User: The target is a cupin from Planctomycetota: MTISLVEFEPHATVEPHSHPHEQMGILLTGNLTFVIAGESHPVHAGGMWRIPGGVEHSAIAGSEAVQAIDIFHPVRADYQ

The starting antibody Fv is: VH: QVQLQESGPGLVKPSQTLSLTCSFSGFSLSSIDELVGWIRQPSGKGLEWLAYIDYKDEKSYNPSLKSRLTISKDTSKNQVSLKITSVTAADTAVYFCARGSSILFAYWGQGTLVTVSS VL: DIQMTQSTSSLSASVGDRVTITCRASQRIKNRLAWYQQKPGKAVKLLIYYADLLQSGVPSRFSGSGSGTDYTLTISSLQQEDFATYFCQQSYNKVFTFGQGTKLEIK

Computed backbone of the complex, before any changes:
Amino acid sequence: MTISLVEFEPHATVEPHSHPHEQMGILLTGNLTFVIAGESHPVHAGGMWRIPGGVEHSAIAGSEAVQAIDIFHPVRADYQ
Amino acid sequence: QVQLQESGPGLVKPSQTLSLTCSFSGFSLSSIDELVGWIRQPSGKGLEWLAYIDYKDEKSYNPSLKSRLTISKDTSKNQVSLKITSVTAADTAVYFCARGSSILFAYWGQGTLVTVSS
Amino acid sequence: DIQMTQSTSSLSASVGDRVTITCRASQRIKNRLAWYQQKPGKAVKLLIYYADLLQSGVPSRFSGSGSGTDYTLTISSLQQEDFATYFCQQSYNKVFTFGQGTKLEIK
């Protein structure tokens, strides 16, 4: 299991990508919109997400800075 | 608070190089996906994006103008510069700099008029 | 290169009207579409990003919609201060392209 702190300035965008690991997380501050398999999922502070392994996704920070915790399962060897 | 201000020569003769500077405050062009771009507007016309430079010093240019454009930054001075070579009357416009991300420009300067005339 | 077309160059409407401004891309742009308002003597203002996300401080009467190649900006109840020119902008593949603008005149 890999756990990361992620920080974005307003409107920062993560381009579409995929990986074999299941990804979960929790939004600590700000607003974040995930696009998962082509569907938009807005997330507010305290909100959580789960992205199955192999599913294409992207993320867009809203008008406030974002802090989030990302969790990958199994461990991401490429982060180690 | 985010602020941007353009400065330029006002008047440039045809065939010369136009140099523009964007001085900014309230950010340092160092955050993920942060960028500064240049957009111009000829009198009575629409907006035309010219170039951007991002936090990693990666650059993008309008493909129709790319051979004439050079963008650079000096983060120690909080400045972004644009050069346009071989100017003609078609380059007469108001020039804006703006702070944004890979999908938008959220904060714009007031613009500076540049006239290309002999 | 991606072309952005705003088929209406000017539009007249009354205070209180519902107004729709359209923008078409020459290819799919995956919702990388923003809307801007420009008034004489004022800084250009971001209204909508990623096709339908409202910028902070923008009144809720503004909304965006669309997907693929066809996008719209809607003003649900036009106000006096909404007299302006509106531009769409795409950002697909690290290139920015603006539409030619739609001037909204209030009568």
């Amino acid at each position: 299991m890999t756990i990361s702190l992620v920080e974005f300035e307003p409107h920062a965008t993560v381009e579409p990508h995929s990986h074999p690991h299941e990804q979960m997380g929790i939004l600590l501050t700000g607003n974040l919109t995930f696009v998962i398999a082509g569907e938009s999922h807005p997330v507010h502070a305290g909100g959580m997400w789960r992205i199955p392994g192999g599913v294409e996704h992207s993320a867009i920070a809203g008008s406030e800075a974002v802090q989030a915790i990302d969790i990958f399962h199994p461990v991401r060897a490429d982060y180690q | 608070q985010v602020q941007l201000q353009e400065s330029g020569p006002g008047l440039v003769k045809p065939s010369q190089t136009l140099s523009l500077t964007c001085s900014f405050s309230g950010f340092s062009l160092s955050s993920i996906d942060e960028l500064v771009g240049w957009i111009r507007q000829p009198s009575g016309k629409g907006l035309e994006w010219l170039a951007y430079i991002d936090y990693k010093d990666e650059k993008s240019y309008n493909p129709s103008l790319k051979s004439r454009l050079t963008i650079s930054k000096d983060t120690s001075k909080n400045q972004v510069s644009l050069k346009i070579t071989s100017v003609t009357a078609a380059d007469t416009a108001v020039y804006f700099c703006a702070r944004g991300s890979s999908i938008l420009f959220a904060y714009w300067g007031q613009g500076t008029l540049v006239t290309v005339s002999s | 290169d991606i072309q952005m077309t705003q088929s209406t160059s000017s539009l007249s409407a009354s205070v209180g009207d519902r107004v729709t401004i359209t923008c078409r891309a020459s290819q799919r742009i995956k919702n990388r579409l923003a809307w801007y308002q420009q008034k004489p003597g004022k800084a250009v203002k971001l209204l909508i990003y990623y096709a339908d996300l409202l910028q902070s401080g923008v009144p809720s009467r503004f909304s965006g919609s669309g997907s693929g190649t066809d996008y719209t900006l809607t003003i649900s109840s036009l106000q006096q201060e909404d007299f302006a020119t509106y531009f769409c902008q795409q950002s697909y593949n690290k290139v920015f392209t603006f539409g030619q603008g739609t001037k909204l005149e209030i009568k």

Model: All structures and binding effects discussed here are inferred by computation, not measured.

User: Numbering each chain sequentially, with H: for heavy, L: for light and target residues unprefixed, what do S to K at position H:31 and L to N at position L:53 do?

Model: They make a far poorer predicted binder. H:S31 in CDR-H1 rests against E9, while L:L53 in CDR-L2 grazes T33 and I60. The variant cannot be placed reliably, and neither mutation can be blamed individually.

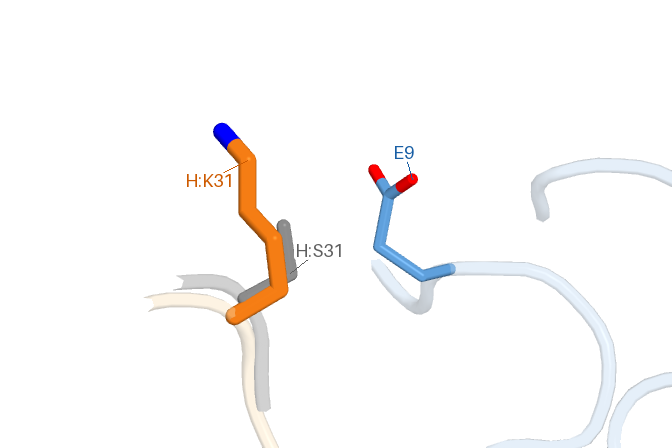
S to K at position H:31 near E9, with the old side chain gray, the new orange and target residues blue. These views use one predicted model apiece and draw its polar contacts as dashes; some don't hold up in repeat predictions, and the text doesn't count them.

User: What about S to H at position H:101, Y to N at position L:49 and S to Q at position L:56?

Model: This is also a far poorer predicted binder. Originally, H:S101 in CDR-H3 hydrogen-bonds to H11's backbone, framework L:Y49 lies against H11 and I60, and the backbone of CDR-L2's L:S56 bonds to S63. The replacements' contacts are uncertain.

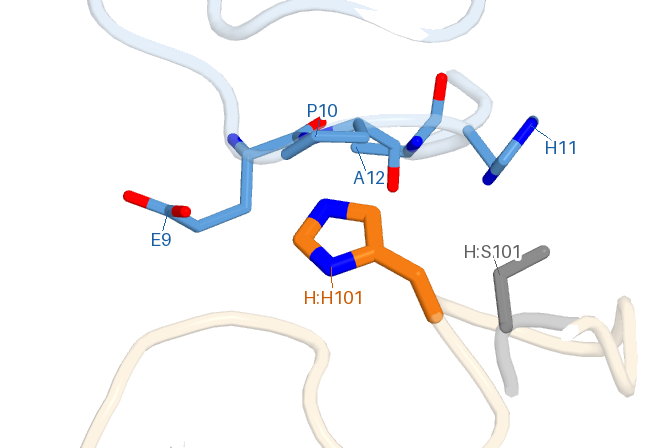
S to H at position H:101, overlaid on the earlier pose near P10, H11 and A12.

User: And Q to T at position L:55 with S to Y at position L:56?

Model: The pair gives a much poorer predicted binder, with no dependable placement. Both original CDR-L2 residues hydrogen-bond to S63, and L:Q55 also to H11, so that anchorage may be disturbed.

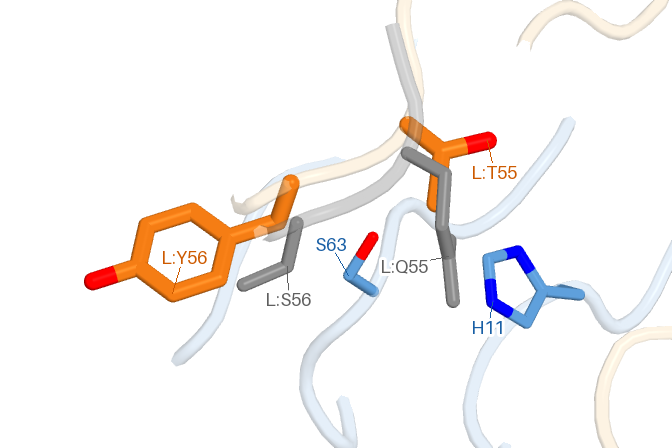
Q to T at position L:55 and S to Y at position L:56, beside H11 and S63.

User: How about D to G at position H:33, I to F at position H:103 and Q to D at position L:55?

Model: The result is a far poorer predicted binder. CDR-H1's H:D33 touches A12 and hydrogen-bonds to T13's backbone, while CDR-H3's H:I103 leans on T13. These contacts and L:Q55's bonds are all at risk, but the new arrangement is unresolved.

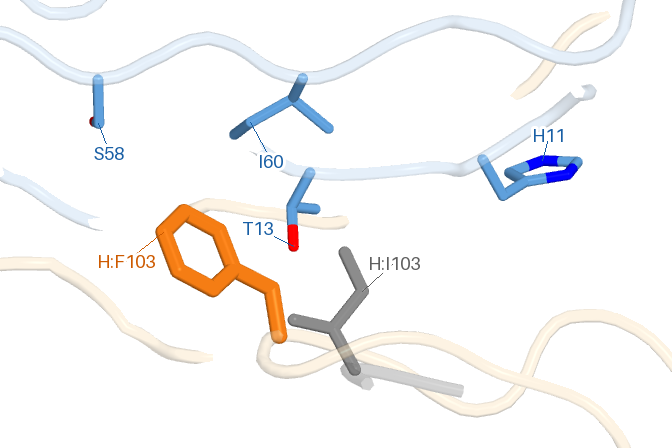
I to F at position H:103, with H11, T13, S58 and I60.

User: What does Q to T at position L:55 do alone?

Model: It yields a far poorer predicted binder. Threonine may be too short to reproduce glutamine's hydrogen bonds to H11 and S63, although its placement is unclear.

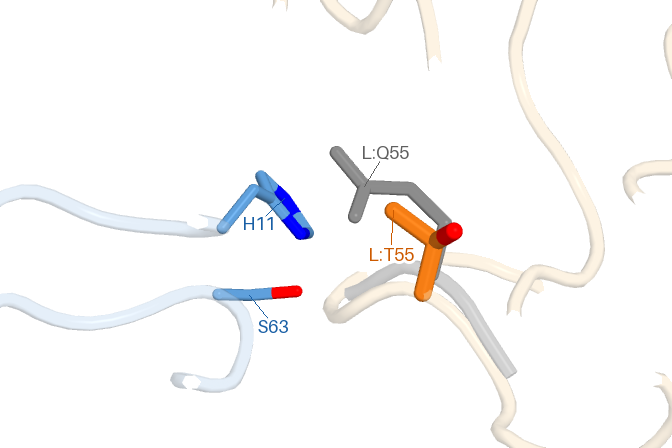
Q to T at position L:55, near H11 and S63.

User: And D to G at position H:33 with I to F at position H:103?

Model: That too is a much poorer predicted binder, even with L:Q55 intact. Both original residues meet T13; removing one side chain and enlarging the other might spoil the fit, but no trustworthy structure shows how.

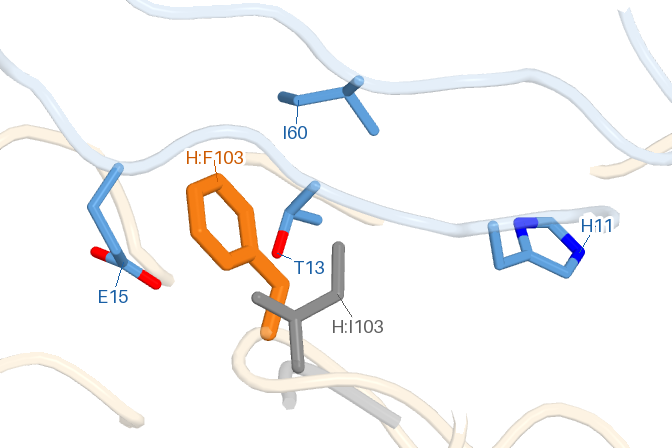
I to F at position H:103, among H11, T13, E15 and I60.

User: What about only D to G at position H:33?

Model: It is a poorer predicted binder, though less severely, suggesting that H:F103 adds harm. Glycine has no side chain to set against A12 and may loosen the loop. Its contacts remain uncertain.

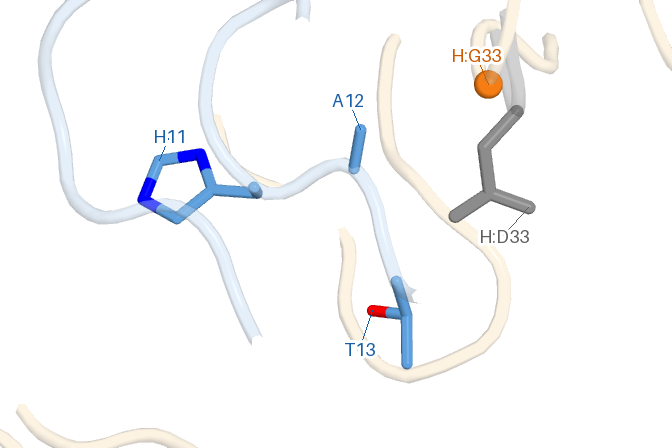
D to G at position H:33, beside H11, A12 and T13.

User: How does Y to F at position L:49 fare?

Model: It makes a better predicted binder and becomes the current lead. The ring keeps H11 and I60 and now also meets G62. Shedding the hydroxyl plausibly lets it settle more snugly.

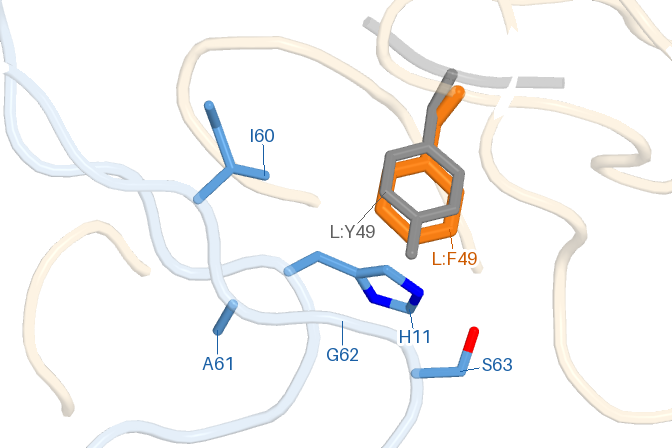
Y to F at position L:49, against H11, I60 and G62.

User: From there, what about D to G at position H:33, F to Y at position L:49 and Q to T at position L:55?

Model: Predicted binding is about unchanged, so the current lead stays. H:G33 bonds to T13 backbone to backbone, L:Y49 loses G62, and L:T55 only brushes H11 and S63. H:R99 gains a hydrogen bond to P10's backbone, but H:S31, H:S101 and H:I103 lose packing, and H:E34 meets the like-charged E9. These contacts do not explain why two individually harmful mutations are tolerated together.

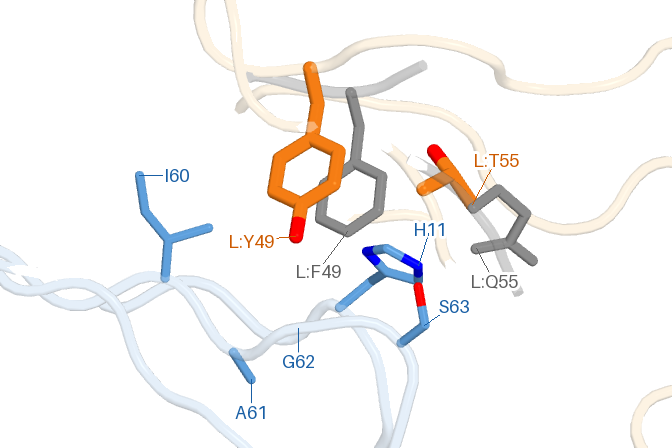
F to Y at position L:49 and Q to T at position L:55, near H11, I60 and S63.

User: What if the current lead takes D to G at position H:33 and I to F at position H:103?

Model: It becomes a far poorer predicted binder of uncertain geometry. L:F49 apparently cannot offset altering the residues that meet A12 and T13.

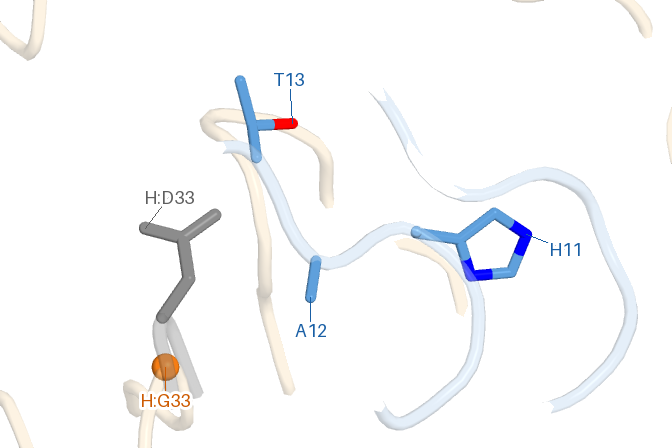
D to G at position H:33, superimposed on the earlier pose by H11, A12 and T13.

User: And D to G at position H:33 with Q to T at position L:55?

Model: A far poorer predicted binder results. The side chains meeting A12, T13, H11 and S63 are replaced, and no clear arrangement emerges. The same pair is tolerated alongside L:Y49, so context evidently matters.

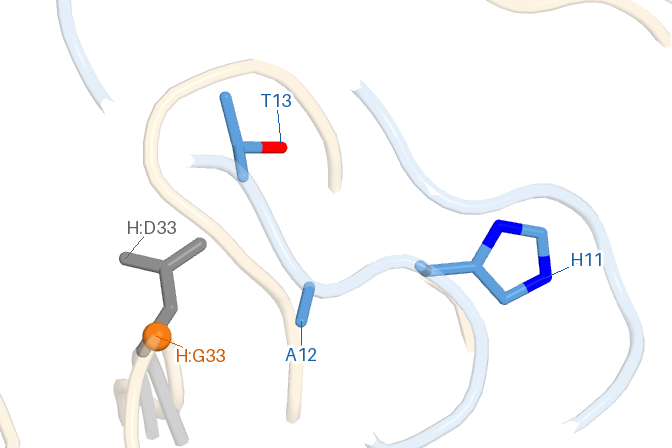
D to G at position H:33, with H11, A12 and T13.

User: What about S to F at position H:31, I to V at position H:32 and L to F at position H:104?

Model: This variant is a much poorer predicted binder. The original residues sit against E9, F8 and H11, respectively. New rings in CDR-H1 and CDR-H3 could crowd the interface, and valine shortens the reach toward F8, but the structure is too uncertain to tell.

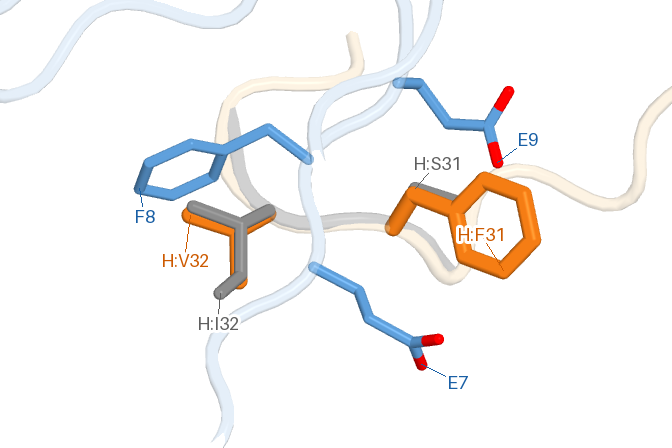
I to V at position H:32 and S to F at position H:31, overlaid on the earlier pose near E7, F8 and E9.

User: And D to G at position H:33 with E to I at position H:34?

Model: Together they give a far better predicted binder, now the current lead. H:E34 in CDR-H1 has no steady contact, whereas isoleucine nestles against A12, and H:G33 pairs its backbone with T13's. Hydrogen bonds appear from H:R99 to P10's backbone, H:S101 to T13 and H:S102 to E15. Packing is lost between H:S101 and H11, H:I103 and T13, and L:F49 and G62. Removing two negative charges near E9 while adding hydrophobic surface may let the loops seat better.

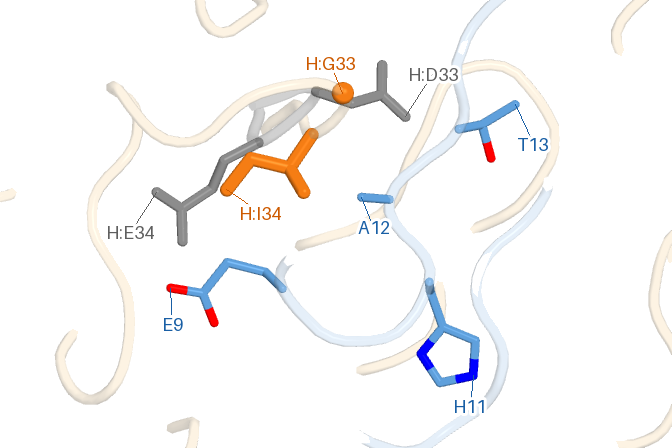
D to G at position H:33 and E to I at position H:34, by E9, A12 and T13.

User: What follows from R to Y at position H:99, Y to P at position H:107 and F to L at position L:49?

Model: It is a comparable predicted binder and is not kept. In CDR-H3, H:Y99 retains the bond to P10's backbone and adds packing there, while H:P107 gives up glancing contacts with P10, H11 and S63. L:L49 merely skims I60, and H:S102 and H:A106 lose packing against E15 and H11, respectively. Gains and losses may cancel.

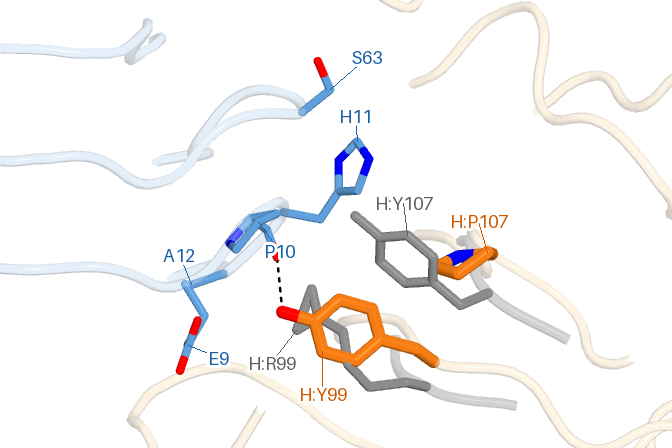
R to Y at position H:99 and Y to P at position H:107, near P10, H11 and S63.

User: How about F to W at position L:49?

Model: Tryptophan makes a poorer predicted binder. It reaches G62 as well as H11 and I60, but neighboring L:Y50 loses V35, suggesting that the larger ring displaces useful packing.

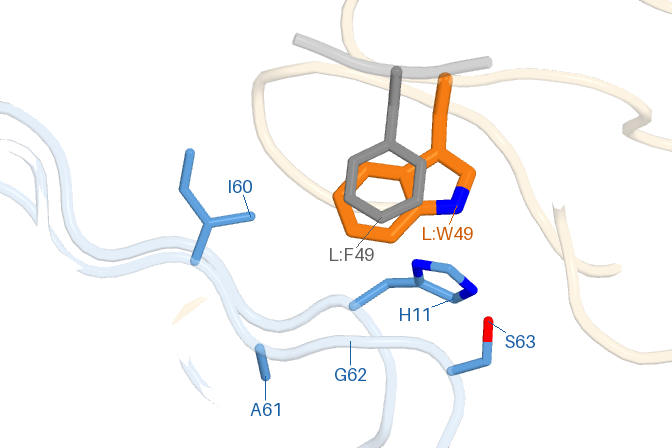
F to W at position L:49, beside H11, I60 and G62.

User: And I to H at position H:32, Q to T at position L:55 and S to G at position L:56?

Model: This is a better predicted binder and takes over as the current lead. H:H32 preserves packing against F8. L:T55 forfeits glutamine's hydrogen bond to H11, but the backbone of L:G56 bonds to S63, which serine only grazes in the preceding lead. H:R99 replaces H:S101 in bonding to H11's backbone, and H:S101 settles against A12. Glycine's flexibility may accommodate threonine, though no mutation can be credited alone.

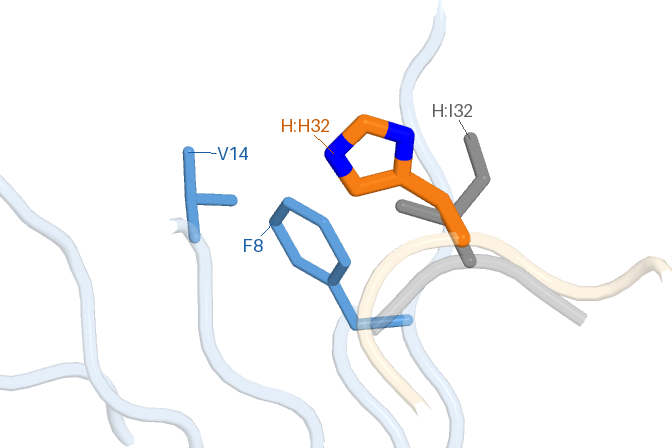
I to H at position H:32, with F8 and V14.

User: What about I to H at position H:34, R to Y at position H:99 and S to N at position H:101?

Model: They produce a far poorer predicted binder with no reliable placement. Packing against A12 and hydrogen bonds to P10, H11 and T13 may all suffer. H:Y99 is tolerated in another combination, so it need not be the cause.

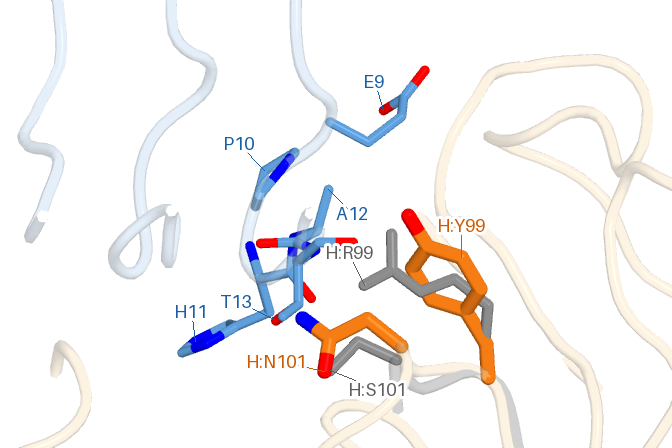
R to Y at position H:99 and S to N at position H:101, laid over the earlier pose along E9 to T13.

User: Which design is best overall, and what does this target want?

Model: The best is a far better predicted binder than the start, carrying H:H32, H:G33, H:I34, L:F49, L:T55 and L:G56: VH: QVQLQESGPGLVKPSQTLSLTCSFSGFSLSSHGILVGWIRQPSGKGLEWLAYIDYKDEKSYNPSLKSRLTISKDTSKNQVSLKITSVTAADTAVYFCARGSSILFAYWGQGTLVTVSS VL: DIQMTQSTSSLSASVGDRVTITCRASQRIKNRLAWYQQKPGKAVKLLIFYADLLTGGVPSRFSGSGSGTDYTLTISSLQQEDFATYFCQQSYNKVFTFGQGTKLEIK

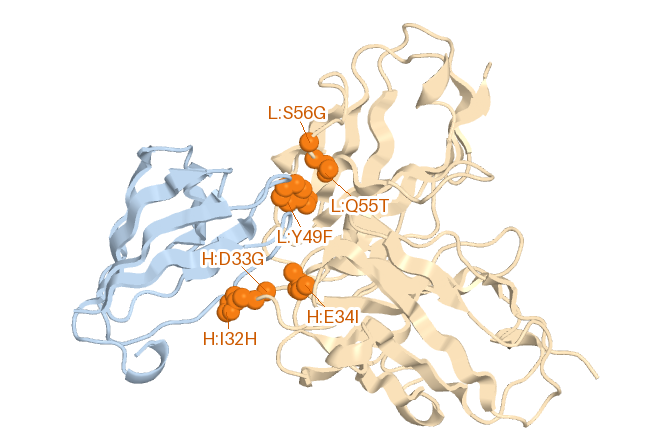
The final complex, with the target pale blue, the binder pale orange and side chains differing from the start as orange spheres.

The predictions favor gripping the target loop from P10 to E15. That takes glycine at H:33 paired with hydrophobic isoleucine at H:34, a hydrogen-bond donor at H:99, and small polar serines at H:101 and H:102. Nonpolar H:L104 and H:A106 flank H11, L:R32 forms a salt bridge with E15, and H:H32 covers nearby F8.

On the neighboring strands, they favor phenylalanine at L:49 against I60, supported by L:Y50, L:L53 and H:I103, while the backbone of L:G56 holds S63 in the adjoining loop.

They disfavor tryptophan at L:49 and, less certainly because it appears only in combinations, phenylalanine at H:103. Glycine at H:33 and threonine at L:55 each weaken predicted binding alone, so both need compatible accompanying mutations.